The target is the bacterial large ribosomal subunit protein uL10, a component of the ribosomal stalk. The site considered here extends from a group of strands and loops along the helices of its C-terminal region, and mixes hydrophobic side chains with charged ones.

Target sequence: MDRASKHALVDNLSQTLKQQTLLVLTRQTGLDVGEAETLRHRAREAGASYRVVKNTLLKLALSRGEAEGLADHVSGPMGLSYSEDPIAAAKVSVDFAKEHKKFEVVAGFLDGNVLDAEGVKTLASLPSLDALRGQIVGLVVAPASGMVRTVSAPGAGLARLMQAYSEKK

The starting design was a 69-residue minibinder with two helices: SMEEELRRYLRMSRFRRQVLIRQIAILKYIRKDEESQKKKDFIDRMIRMNQENKARVEALIRQLEAVLA

In silico complex, binder last:
């Protein structure tokens, strides 16, 4: 592939990824054609996409956007799932990984944040988006006192523990 | 031990950060399709409160990481 074609491919991929809310990096060892087709079909049905991209091109496309931190996770035979939906790519990838031991979730990127594999699995466990919308509507009509919890600074006990440990080191 | 307890706090804080990231992203996504200005304003307030919580959790994580380094 000449330099101009490679540049255009990376530009196109980078633009596509900027339109997405959720990116999921996966690694697969020896998925056959039928398994890959199944994954692509499931992704499409859920409103996500799955691609296999050469690692050098994938790293370049990720480095051009906010997802640069994800590029550090690119090694071995990688796949990329993505969706505008904040859940779909994670759910498809995690569910497929449960059925296929050769396929694993490596990392993700959601709304400016790199997620480890456990973070992606947590996303996949969410109920339907409609259920979450129902929760939001319920909070609008309910008293405000219980809606969002403020995370306070460390309590005196934790602050003392951190200080004591530092002094012992 | 003190180290084990601090590492437990760090794990809990990292988990809490993951939840906040998810909540903010979901709220932003739902906000895009919301037609009611009253509901949009409420969602915007929830986003801001969750972002403030995330910043506080991230500060705690940095403190714990520094102590455990």

Nothing was measured at the bench, and every structure and outcome below is a computational prediction. Each variant was built on the working design, the best so far, and compared with it. Substitutions always refer to the binder.

The first variant was Y9→I/I26→N/K28→L/I30→A, all in helix 1. The starting design had no reliable placement on the target, so none of its residues had assignable contacts. The variant ranked worse. It too lacked a dependable pose, leaving no contacts to explain the result.

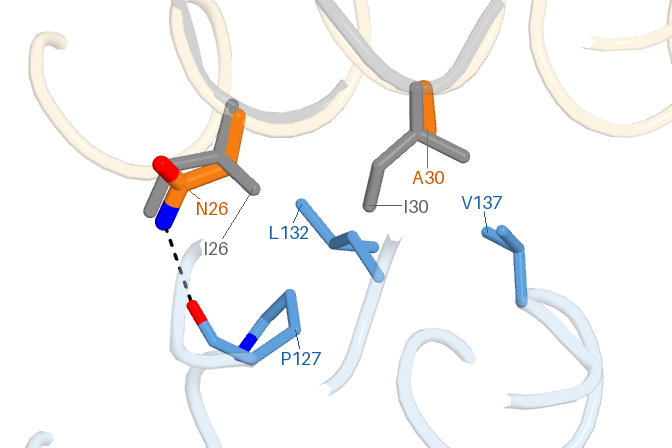
I26→N and I30→A near target P127, L132 and V137, with the old binder laid onto the new pose, old side chains gray, new ones orange and target residues blue. In every panel, a dashed line is a polar contact in that particular model; the text counts only contacts that most of the models share.

E3→F/K28→H replaced two charged residues of helix 1, neither with known partners, by rings. The modelled interface deteriorated, and the binder's position remained uncertain.

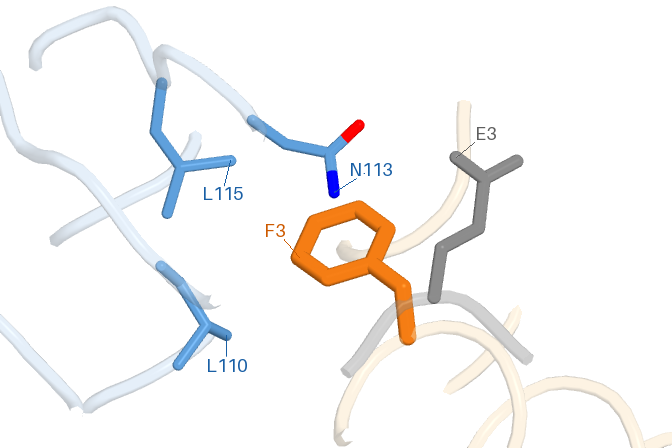
E3→F with target L110, N113 and L115, the old binder superimposed on the new pose.

I21→R/F42→L put a charge in helix 1 and removed an aromatic ring from helix 2. This ranked below the start, again without a trustworthy pose.

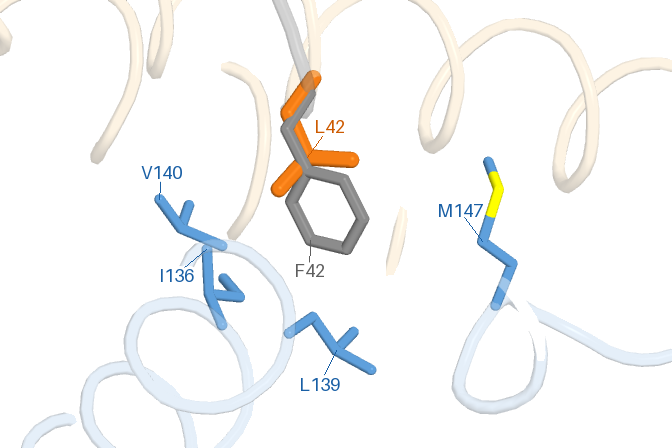
F42→L beside target I136, L139, V140 and M147.

A25→K/K54→R/L64→G/A69→G altered both helices and the C-terminal residue. It also ranked worse and found no clear placement. Glycine tends to destabilize helices, although the effect of L64→G could not be separated from the rest.

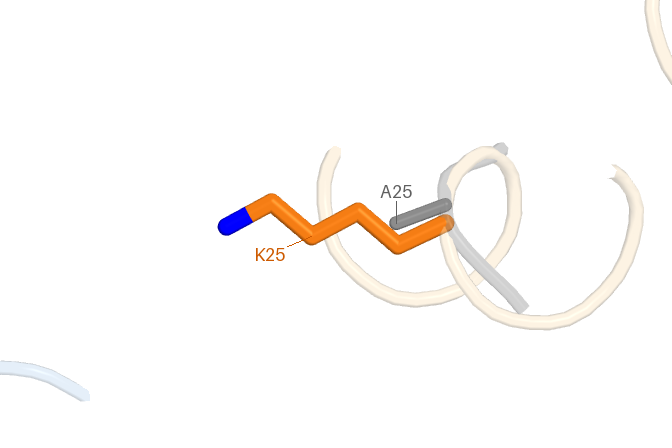
A25→K, with the old binder laid onto the new pose and no target residue close enough to be drawn.

L6→P/L60→A took a leucine from each helix. The modelled interface worsened and stayed ill defined. Proline interrupts helical hydrogen bonding and alanine offers little packing surface, so either might have contributed.

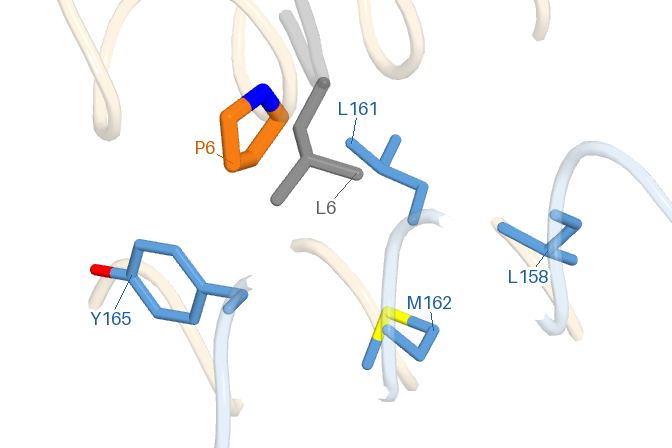
L6→P near target L158, L161, M162 and Y165.

I24→R/A25→L changed two neighbours in helix 1. The variant ranked lower, with no firm contacts to show why, and the starting design remained the working design.

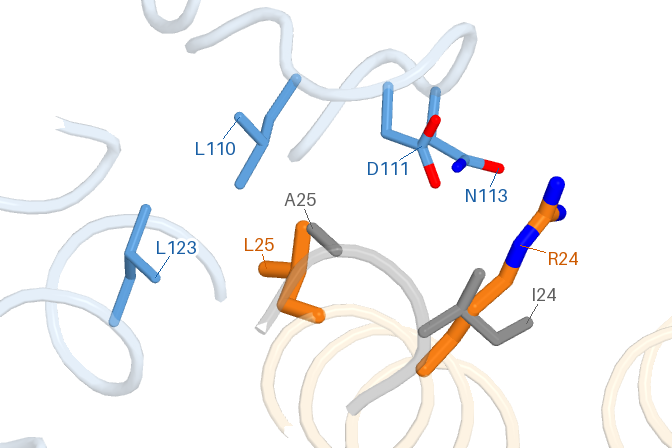
I24→R and A25→L with target L110, D111, N113 and L123.

Y9→H/Y29→F/I30→L/D33→T changed one residue early in helix 1 and three near its end, all still without established partners. The modelled interface improved, and this became the working design. The binder now had a defined pose. H9 lay against target L158, F29 against target D85, P86 and L129, and L30 against target R133 and I136, while T33 hydrogen-bonded to target R133. Losing the tyrosine hydroxyl and gaining a helix-favoring leucine may have helped this end settle on a partly hydrophobic patch, but this variant alone could not apportion the credit.

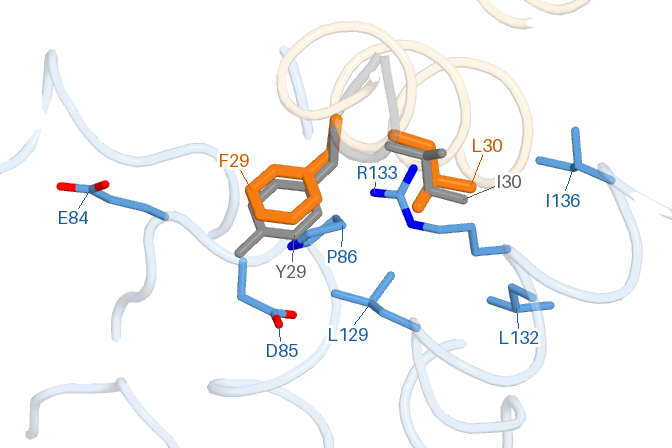
Y29→F and I30→L among target E84, D85, P86, L129, L132, R133 and I136.

K39→T/R56→K lay in helix 2, where K39 had rested on target V137 and R56 had only grazed target V151. The pair ranked better and was carried forward. T39 made light contact with target I136, V137 and V140, whereas K56 packed against target V151 and hydrogen-bonded to its backbone. Elsewhere, binder L30, K38 and I43 gained contacts with target L132, V140 and I136, respectively. The smaller side chains may have let the helices sit closer to the target.

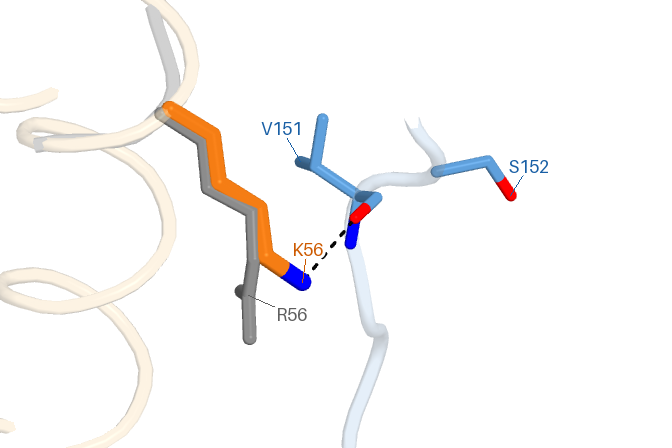
R56→K beside target V151 and S152.

E3→S/L30→F/E34→Q/N53→Q touched widely separated parts of the interface. E3 had packed and hydrogen-bonded with target Y165, L30 had lain against target L129, L132 and R133, E34 had formed a salt bridge with target R133, and N53 had hydrogen-bonded to the backbone of target V151. The variant ranked far worse, and the defined pose was lost. Crowding by phenylalanine and disruption of the polar contacts were both plausible causes.

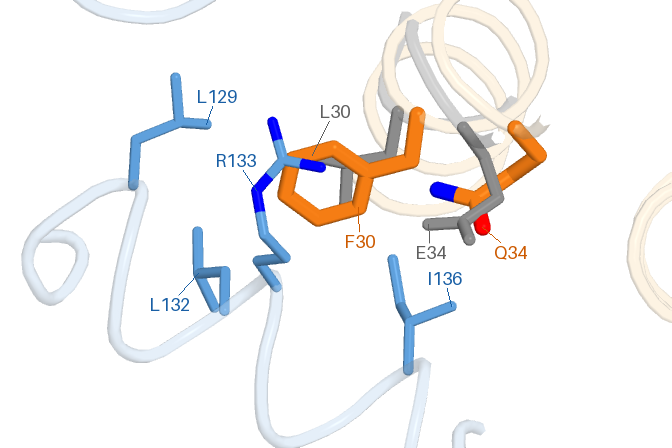
L30→F and E34→Q with target L129, L132, R133 and I136.

Q18→G removed a helix 1 side chain that packed on target L115 and hydrogen-bonded to target D116. The ranking was essentially unchanged, and Q18 was retained. Glycine made no persistent contact, suggesting that the glutamine's interactions added little net benefit. A hydrogen bond exposed to water often does little more than replace one to solvent.

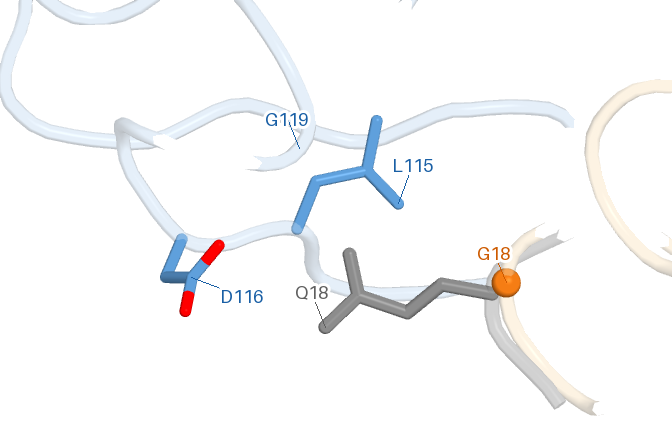
Q18→G near target L115, D116 and G119.

H9→Y/T33→D/T39→K/K56→R restored four starting residues. H9 had contacted target L158, T33 had hydrogen-bonded to target R133, T39 had brushed the target surface around V137, and K56 had bonded to the backbone of target V151. The modelled interface deteriorated. Y9 still reached target L158 and K39 packed on target V137, but both hydrogen bonds disappeared, as did the salt bridge from binder E34 to target R133, which may explain the decline. A pose nevertheless survived. Since only F29 and L30 now differed from the start, that pair was evidently enough to establish it.

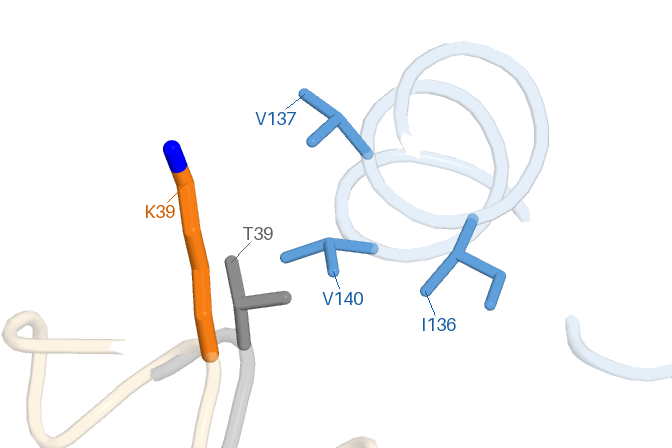
T39→K beside target I136, V137 and V140.

In E3→K/I24→L/A25→S/F42→M, the outgoing E3 had bonded to target Y165, I24 had skimmed target D111, A25 had packed on target L110 and D111, and F42 had covered target I136, L139 and V140. The variant ranked worse and could no longer be placed reliably. Reversing a charge, adding a hydroxyl beside a leucine and exchanging a rigid ring for a flexible chain could each have carried a cost.

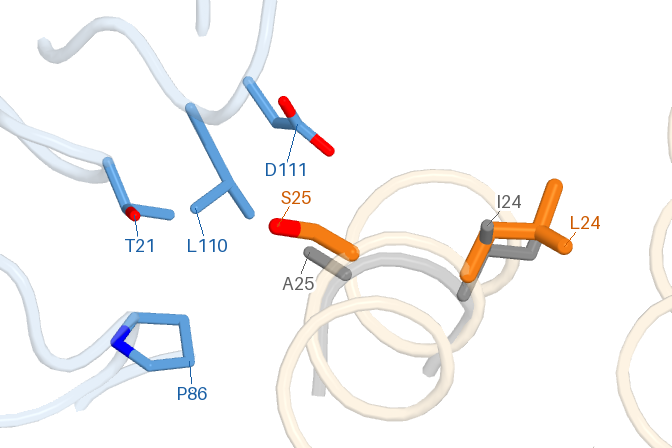
I24→L and A25→S with target T21, P86, L110 and D111.

F29→I replaced the ring lying across target E84, D85, P86 and L129. The modelled interface deteriorated sharply, and the pose went with it. Isoleucine is also hydrophobic, so the likely problem was shape: it branches close to the backbone and has no flat face to lay against a proline.

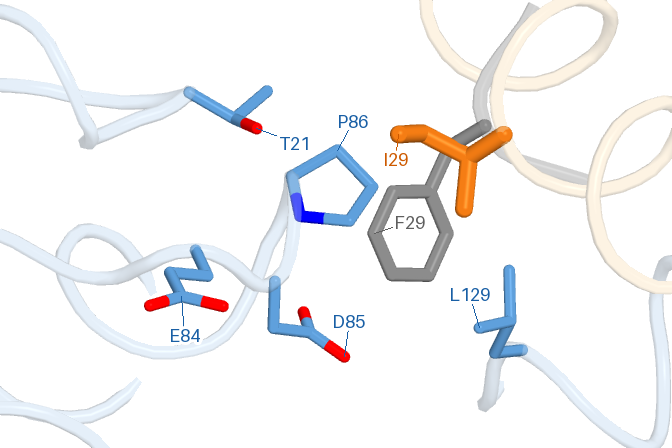
F29→I near target T21, E84, D85, P86 and L129.

R17→S/I21→Y/F29→N/T39→W changed the same phenylalanine along with R17, which had hydrogen-bonded to target N113, I21, which had packed on target L110 and N113, and the lightly engaged T39. It ranked far worse, with no dependable pose. Losing the ring at 29 might have sufficed, though the two bulky additions and the shortened arginine could not be cleared.

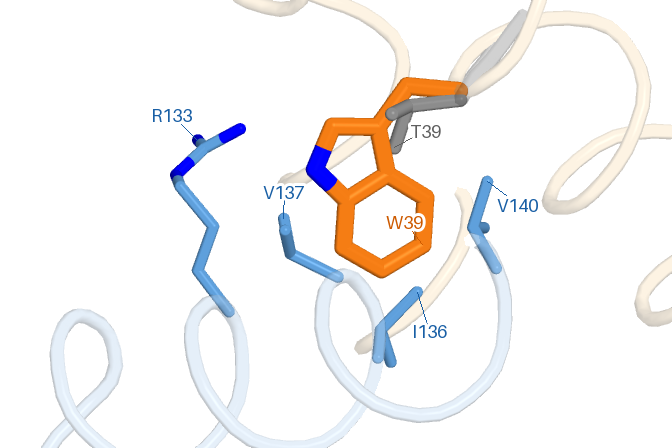
T39→W with target R133, I136, V137 and V140, the variant laid onto the earlier design's pose.

F29→V put a smaller side chain in place of the ring over target P86 and its neighbours. The variant ranked worse, and its placement became uncertain. Valine shares isoleucine's branching, supporting the inference that hydrophobicity alone was insufficient here.

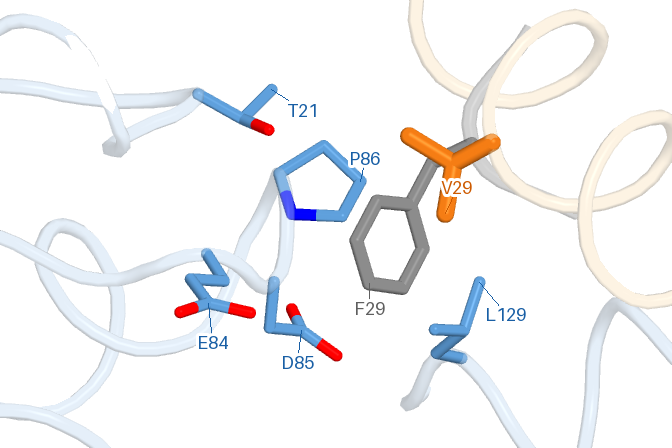
F29→V near target T21, E84, D85, P86 and L129.

R22→I changed a residue in the middle of helix 1 that had lain against target L123 and L126. The modelled interface improved greatly, and the variant became the working design. I22 packed among target L110, L115, T122 and L123, while binder F15 gained contact with target E118 and binder I26 with target I87. A charge is costly to bury among leucines, so a compact nonpolar side chain probably suited this pocket better and let the helix settle on either side.

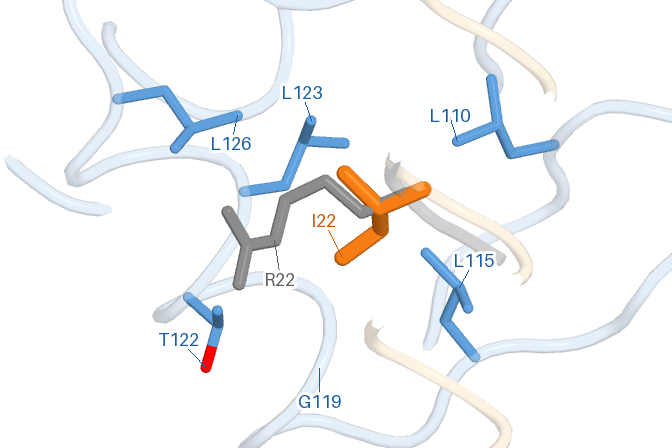
R22→I among target L110, L115, G119, T122, L123 and L126.

F29→H exchanged the ring spanning target E84, D85, P86 and L129 for a smaller, more polar one. The design ranked about the same, and F29 stayed. H29 kept only the contact with target P86, suggesting that a flat ring against this proline was the important feature. However, I22 was now present and may have made the position more forgiving than when isoleucine and valine were tried.

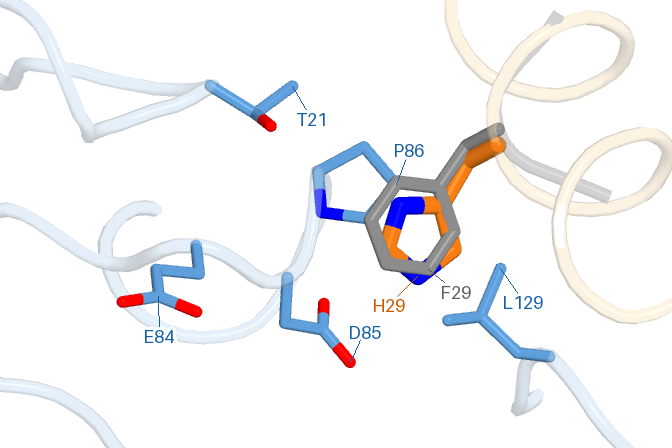
F29→H near target T21, E84, D85, P86 and L129.

K38→V/N53→D changed helix 2 residues that had packed on target V140 and on target T150 and V151, respectively. The modelled interface held level, and the pair was not adopted. V38 scarcely reached target V140, while D53 formed a salt bridge with target R149, and binder K56 and V57 gained contact with target S152. The new interactions may simply have offset the lost packing.

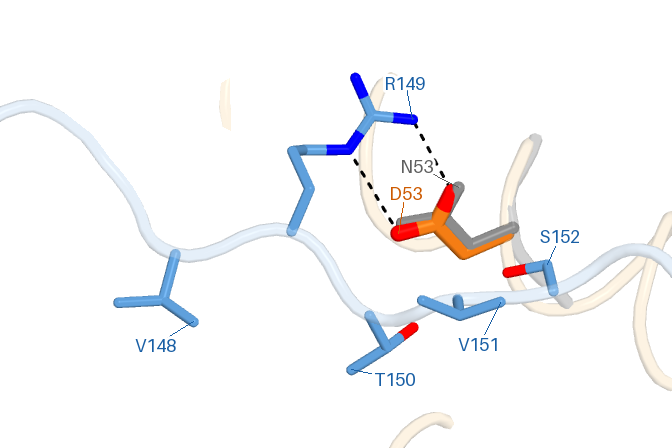
N53→D with target V148, R149, T150, V151 and S152.

The best design overall carried Y9→H/R22→I/Y29→F/I30→L/D33→T/K39→T/R56→K. It ranked far better than the start and had a confidently predicted interface.

Final sequence: SMEEELRRHLRMSRFRRQVLIIQIAILKFLRKTEESQKTKDFIDRMIRMNQENKAKVEALIRQLEAVLA

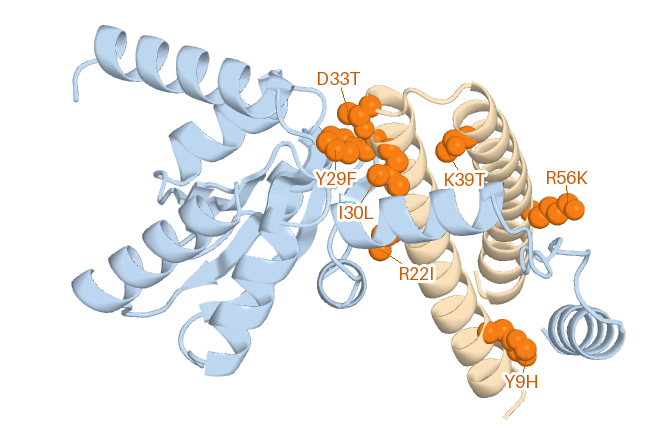
The final complex, with the target pale blue, the binder pale orange and side chains that differ from the start as orange spheres.

For this target, the predictions favor a binder anchored by helix 1. Position 22 is best served by a compact hydrophobic residue facing target L110, L115 and L123, and position 29 by a flat ring, phenylalanine or histidine, against target P86, with leucine at 30 against target L129, L132 and R133. In the final model, binder F42 and I43 extend the nonpolar contact along the target surface formed by I136, L139 and V140, while binder M2, L6, L60, L64 and V67 surround the target stretch from L158 to Y165, although none was tested alone. Threonine at 33 and 39 and lysine at 56 were favored only in combination, and the contact of K56 did not persist in the final model. Polar contacts appear less decisive, since removing those of binder Q18 cost little and a variant adding a salt bridge to target R149 gained nothing. The predictions argue most clearly against arginine in the leucine-lined pocket at 22 and against isoleucine or valine in place of the ring at 29.